Scientist: The target is an FCP1 homology domain-containing protein from Roseateles: MFTDFDGVLHSARGSNGRMLPFEWVTILADELAAFTDVGVCVHSSWREQFADDYLRDFLGPLASRFAGAVPRGAKAAAIAQFLHAQPRIVDALVLDDEPDEVRNCGAVILPCDPQLGISCSQTRRRLRAWLRGTAAPMS

The starting nanobody, numbered sequentially along its chain, is: QVQLVESGGGLVQPRGSLRLSCAASGFTYDPYFYSWYRQAPGKEREMVSTIISFDDRTNYSDSVKGRFTISRDNAKNTVYLHMNSLKPEDTAVYYCNARRGRDTPWGQGTQVTVSS

Backbone model:
Amino acid sequence: MFTDFDGVLHSARGSNGRMLPFEWVTILADELAAFTDVGVCVHSSWREQFADDYLRDFLGPLASRFAGAVPRGAKAAAIAQFLHAQPRIVDALVLDDEPDEVRNCGAVILPCDPQLGISCSQTRRRLRAWLRGTAAPMS
Amino acid sequence: QVQLVESGGGLVQPRGSLRLSCAASGFTYDPYFYSWYRQAPGKEREMVSTIISFDDRTNYSDSVKGRFTISRDNAKNTVYLHMNSLKPEDTAVYYCNARRGRDTPWGQGTQVTVSS
Repeated sequence: MFTDFDGVLHSARGSNGRMLPFEWVTILADELAAFTDVGVCVHSSWREQFADDYLRDFLGPLASRFAGAVPRGAKAAAIAQFLHAQPRIVDALVLDDEPDEVRNCGAVILPCDPQLGISCSQTRRRLRAWLRGTAAPMS
Repeated sequence: QVQLVESGGGLVQPRGSLRLSCAASGFTYDPYFYSWYRQAPGKEREMVSTIISFDDRTNYSDSVKGRFTISRDNAKNTVYLHMNSLKPEDTAVYYCNARRGRDTPWGQGTQVTVSS
């Protein structure tokens, strides 16, 4: 799966007047706990400032799942390039609070609410459907 | 109102040193990180250095690694760029930037000129 940071693993604009970095990473880790074959790729703009060792460290409990950052540049094209270089990836999901930035990337997009991210129960239900092998055009 | 104000630019001789300052105001909570960028005439803006607000870890572009140091004074809400061993290719407008999730405010820039 491909994950953004802002608006996915923490609030895009702060929660209750606070910035809580990576506050929801444990929520995503718990959702993946039964699925040992799911890797985590980073397409966040944070990859432009930080190398893979920093990105892996930010993922906390997801660090063992880290499968790399997508190339620099536009997110949709970078995800597509990453998928082309990794033919063993047969199913991919993209978590992003700005789904238009990842449109036509060649993977299923799970839109996130920028203030709730993966903490949103609707978003988690759609994630679970995908994890169980359901192609997820979820409402 | 969030503001970033750069200062400390100027004209300097090759192998000289400068300290740039970025005074941050109007932040009700710390951004995730601060970055210095620079833009030379006719070139694209490039990242120079980054400091993480919540653990003070730093990162540098290869072109400045070992010569530039980013630091932060939390009491003054100020980010510094200490530039040593300056070269003519370091001539640029230097910009401070903050990452507040999707809100990424910029400063106005400060000119650094290294004489050839």

All structures and binding outcomes here are computed predictions, not measurements.

The first step is Phe54Trp in CDR2, where phenylalanine rests against the target's Pro21 and Phe58. Does predicted binding rise?

Colleague: Yes, it rises, and the change is kept. Tryptophan retains those neighbours and also reaches the target's Phe22 and Trp46, so its larger ring probably fills this hydrophobic patch better.

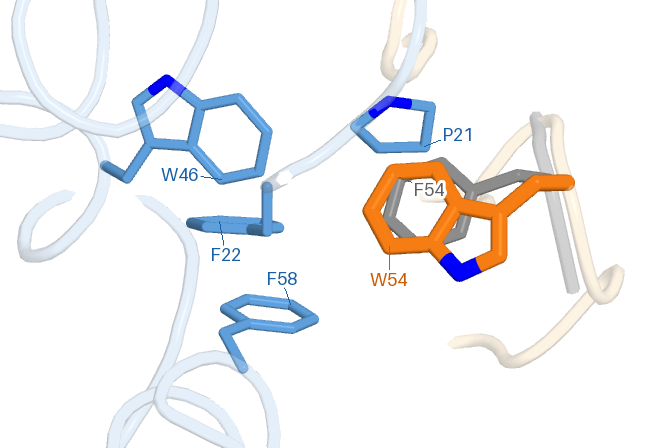
Phe54Trp, with the old side chain in gray, the new in orange, and target Pro21, Phe22, Trp46 and Phe58 in blue. Here and below, any dashes link polar atoms that lie close in one sampled model; the text counts only contacts that most of the models share.

Scientist: Asn59 in CDR2 hydrogen-bonds to the target's Gln49 backbone and touches its Tyr54. What does Asn59Val do to affinity?

Colleague: It raises predicted affinity, so valine stays. The hydrogen bond goes, but valine lies against target Phe50 and Tyr54. A nonpolar group seems to suit those rings better than an amide.

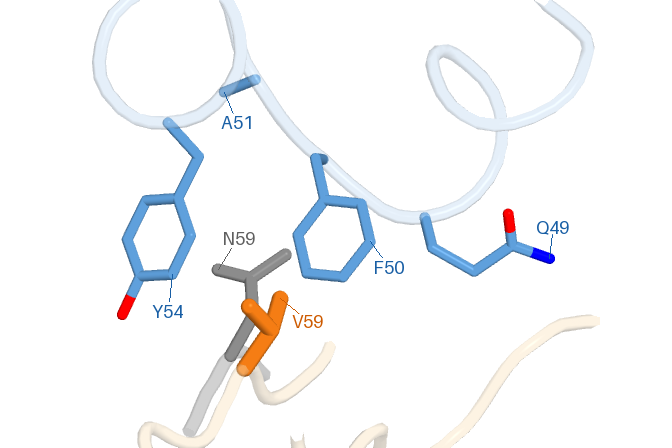
Asn59Val with target Gln49, Phe50 and Tyr54.

Scientist: Tyr32 in CDR1 contacts target His10, Met19, Pro21 and Trp46, and hydrogen-bonds to the Ser11 backbone. Is Tyr32Phe bad news?

Colleague: It's neutral in the model, and isn't adopted here. Phenylalanine loses that bond but keeps the packing and adds target Leu20, suggesting the ring matters more than the hydroxyl.

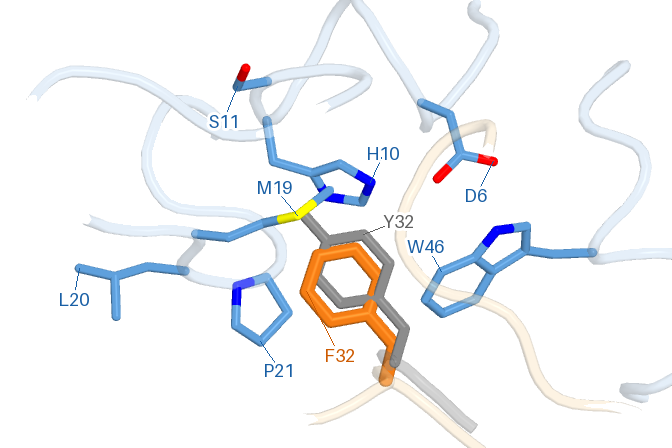
Tyr32Phe with target His10, Ser11, Met19, Leu20, Pro21 and Trp46.

Scientist: In CDR1, Tyr29 lies along the target's loop from Arg13 to Met19, while Asp30 grazes Met19. CDR2's Arg57 touches target Tyr54 and forms a salt bridge with target Asp57. Do Tyr29Ser, Asp30Glu and Arg57Met together hurt binding?

Colleague: Yes, predicted binding falls sharply, and all are dropped. Serine reaches only target Gly17, glutamate remains peripheral, and methionine meets target Phe50 and Tyr54 without the salt bridge. Lost loop coverage and lost charge pairing are both plausible causes, but this step can't separate them.

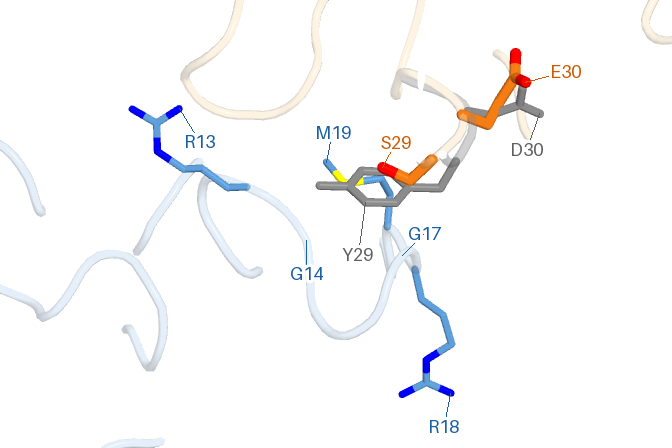
Tyr29Ser and Asp30Glu with target Arg13, Gly14, Gly17, Arg18 and Met19.

Scientist: Arg99 in CDR3 pairs with target Asp6, hydrogen-bonds to Ser45 and leans on Trp46. Does Arg99Ile gain or lose affinity against the best design so far?

Colleague: It loses predicted affinity, so arginine stays. Isoleucine only skims target Asp6 and Trp46, and probably lacks both the reach and the polarity this site needs.

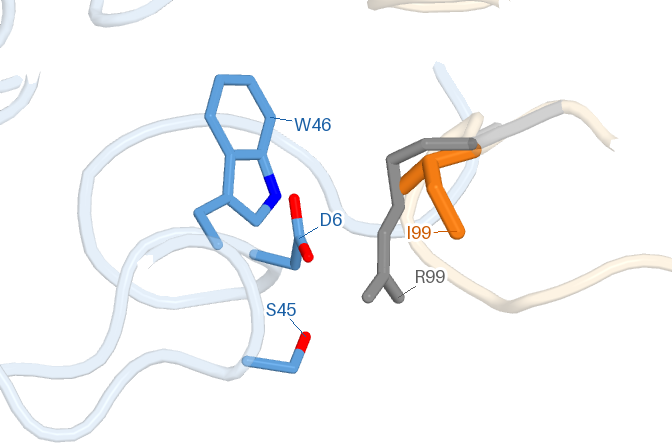
Arg99Ile with target Asp6, Ser45 and Trp46.

Scientist: Its neighbour Arg100 hardly meets target Ala12 and Arg13. Does the Arg100Ala variant hold on more tightly?

Colleague: Seemingly not; its modelled grip stays similar, and it's set aside. Alanine also makes little contact, though the binder's Asp103 gains a salt bridge to target Arg13. The long side chain appears dispensable.

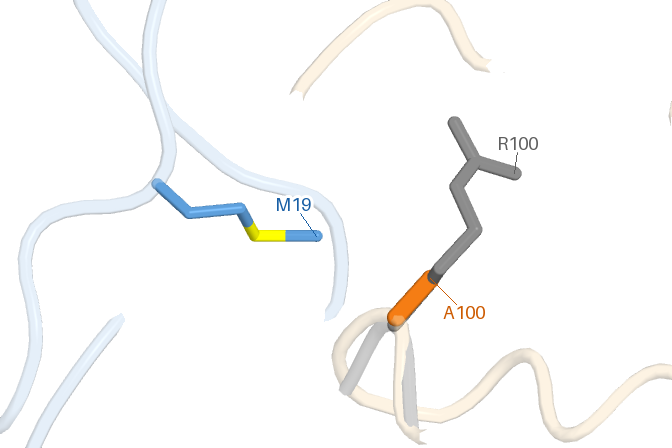
Arg100Ala with target Met19.

Scientist: Back in CDR2, Trp54 sits among target Pro21, Phe22, Trp46 and Phe58. Does binding rise after Trp54Tyr?

Colleague: No, it's predicted to fall steeply, so tryptophan remains. Tyrosine holds only Pro21. Even the original phenylalanine reached Phe58, so size may not be the whole explanation: the hydroxyl could be poorly suited to this greasy patch.

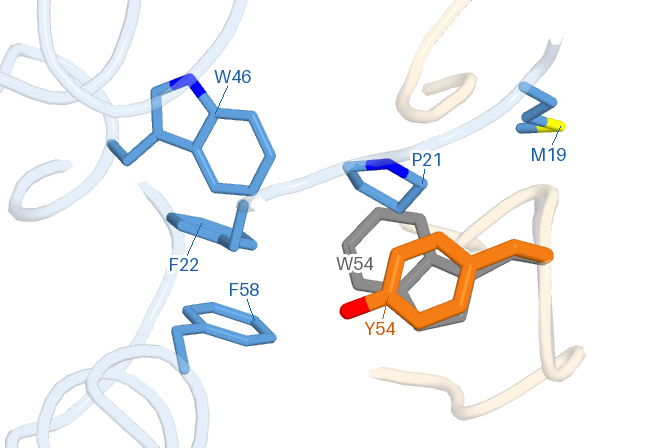
Trp54Tyr with target Met19, Pro21, Phe22, Trp46 and Phe58.

Scientist: What does Asp30Gln do to affinity, given that this CDR1 aspartate only brushes target Met19?

Colleague: It leaves predicted affinity about the same, and isn't kept. Glutamine is equally remote, which probably explains why removing the charge matters little.

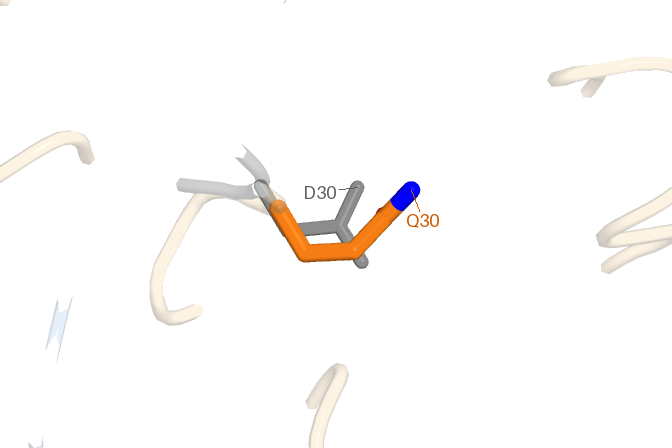
Asp30Gln, with no target residue close enough to be drawn.

Scientist: Now Tyr32Phe and Arg100Ala return, together with Arg102Ala. Arg102 in CDR3 forms salt bridges with target Asp4, Asp96, Asp97 and Glu98, lies near Lys75, and bonds backbone to backbone with Ala12. Is the combination bad news?

Colleague: No, good news: predicted binding rises, and all three changes are carried forward. Ala102 gives up the salt bridges but keeps the backbone bond and packing with target Ala12. Phe32 again adds target Leu20, and the binder's Asp103 pairs with target Arg13.

The other two changes were neutral separately, which hints at Arg102Ala, but it's never tried alone and the effect could be joint. Perhaps the cost of stripping water from that arginine, near a positive lysine, offsets its salt bridges.

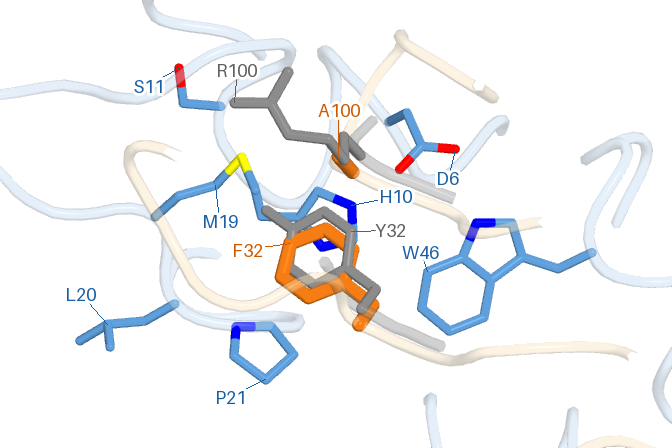
Tyr32Phe and Arg100Ala with target His10, Ser11, Met19, Leu20, Pro21 and Trp46.

Scientist: Gly101 in CDR3 makes only faint contact with target Asp6, Ala12 and Met19. Does Gly101Ser hurt?

Colleague: Yes, it badly hurts predicted binding and is discarded. Serine touches target Arg13 and Met19, but the binder's Ala102 loses its hold on target Ala12, backbone bond included. Glycine probably permits a loop shape that a side chain disrupts.

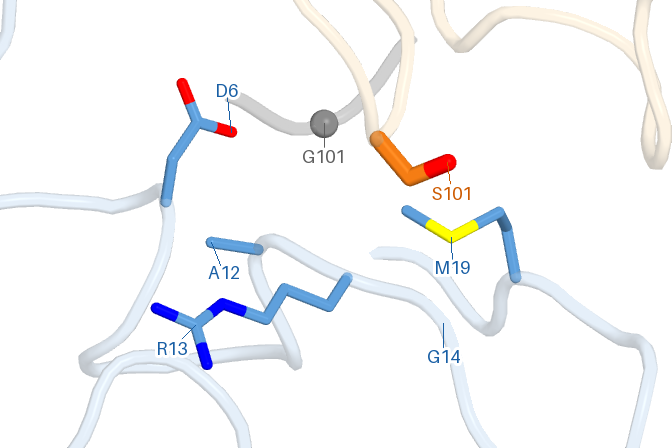
Gly101Ser with target Asp6, Ala12, Arg13, Gly14 and Met19.

Scientist: The binder's Arg57 still engages target Tyr54 and Asp57. Does Arg57Trp gain or lose affinity?

Colleague: It loses a great deal in the prediction, so arginine stays. Tryptophan contacts target Tyr54, Asp57 and Phe58, but cannot form a salt bridge, and the binder's Ile52 loses target Tyr54. Extra surface apparently doesn't replace the charge.

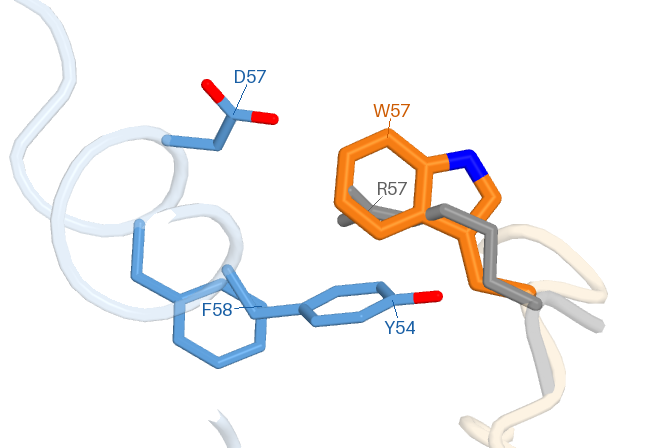
Arg57Trp with target Tyr54, Asp57 and Phe58.

Scientist: Phe33 in CDR1 rests on target Trp46, Gln49 and Phe50. Does Phe33Val tighten the grip?

Colleague: Seemingly not; the predicted grip is similar, and phenylalanine is retained. Valine still touches Trp46 and Phe50. The binder's Ser35 and Thr50 replace its Tyr37 in bonding to target Gln49, while its Arg99 loses the Asp6 salt bridge but bonds to the target's Ser45 backbone. These exchanges may roughly cancel.

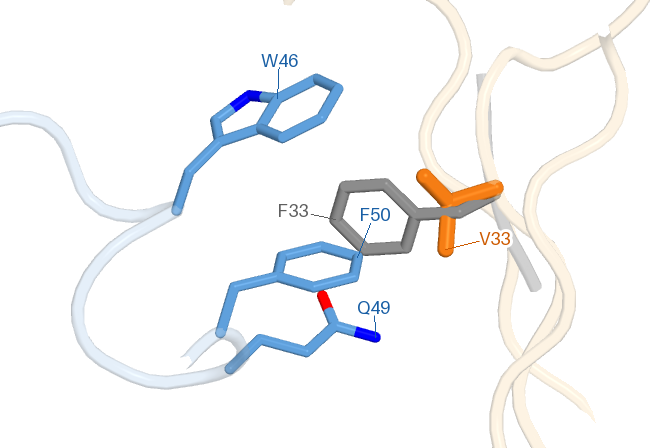
Phe33Val with target Trp46, Gln49 and Phe50.

Scientist: Tyr29 in CDR1 covers target Arg13, Gly14, Gly17, Arg18 and Met19. Does binding rise with Tyr29Gln?

Colleague: No, it falls in the model, so tyrosine stays. Glutamine adds hydrogen bonds to the target backbone at Arg18 and Met19, but loses Arg13 and Gly14. Broad coverage by a ring seems worth more than those bonds.

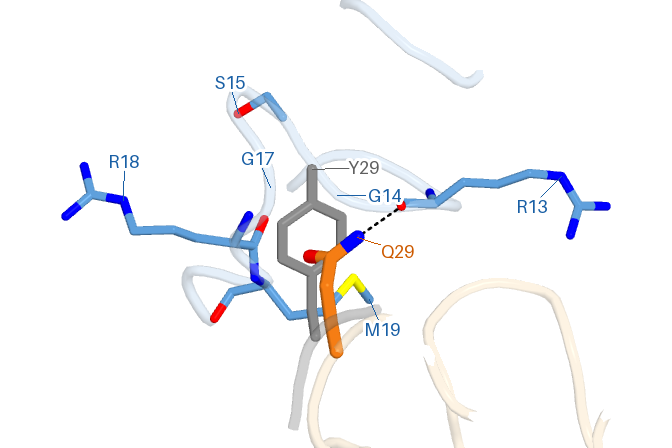
Tyr29Gln with target Arg13, Gly14, Gly17, Arg18 and Met19.

Scientist: The binder's Phe32 contacts target His10, Met19, Leu20, Pro21 and Trp46. Its Ile52, in CDR2, meets target Phe50, Tyr54 and Phe58, and its Arg57 pairs with target Asp57. What do Phe32His, Ile52Phe and Arg57Asn do together?

Colleague: They lower predicted affinity greatly, and none is kept. Histidine loses target His10 and Leu20, the new phenylalanine loses target Tyr54, and asparagine finds no stable partner. Packing and charge pairing both suffer, so no single change can be blamed.

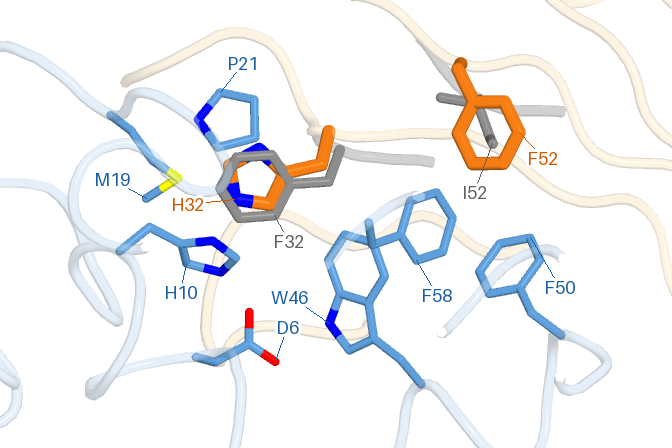
Phe32His and Ile52Phe with target His10, Met19, Pro21, Trp46, Phe50 and Phe58.

Scientist: Is Arg57Tyr bad news, replacing the arginine that meets target Tyr54 and Asp57?

Colleague: Yes, predicted binding suffers heavily, and it's dropped. The new ring touches and hydrogen-bonds to target Tyr54, but the salt bridge is gone, and the binder's Ile52 and Trp54 lose some packing. Every replacement tried here removes the positive charge, which is probably the common problem.

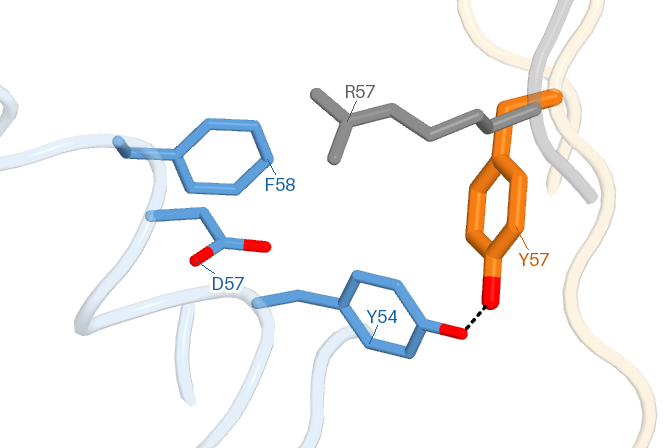
Arg57Tyr with target Tyr54, Asp57 and Phe58.

Scientist: Which design comes out best overall?

Colleague: The one carrying Tyr32Phe, Phe54Trp, Asn59Val, Arg100Ala and Arg102Ala. It's predicted to bind far better than the start, with a confidently modelled interface. Its sequence is: QVQLVESGGGLVQPRGSLRLSCAASGFTYDPFFYSWYRQAPGKEREMVSTIISWDDRTVYSDSVKGRFTISRDNAKNTVYLHMNSLKPEDTAVYYCNARAGADTPWGQGTQVTVSS

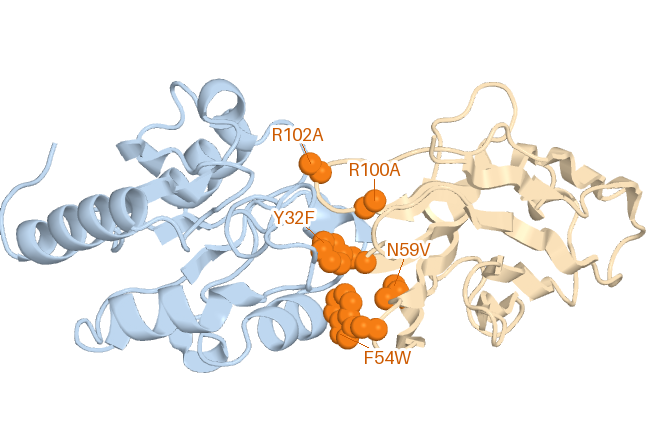
The final complex, with the target pale blue, the binder pale orange, and side chains that differ from the start as orange spheres.

Scientist: So what does this target want from a binder?

Colleague: The predictions favor nonpolar packing flanked by specific charge pairs. On the binder, that means tryptophan at 54 for the target's Pro21, Phe22, Trp46 and Phe58, and valine at 59 against its Phe50 and Tyr54, alongside the binder's Ile52. Tyrosine at 29 covers the target's Arg13 to Met19 loop, and either phenylalanine or tyrosine serves at 32.

They favor arginine at 57 for target Asp57, arginine at 99 for the site around target Asp6 and Ser45, and glycine at 101, which seems to preserve the backbone bond to target Ala12. Positions 30, 33 and 100 tolerate the single changes tried, and 102 can be alanine in the winning combination, despite the acidic residues nearby.

They argue against tyrosine at 54, uncharged replacements at 57 or 99, a smaller polar residue at 29, and even a side chain as small as serine at 101.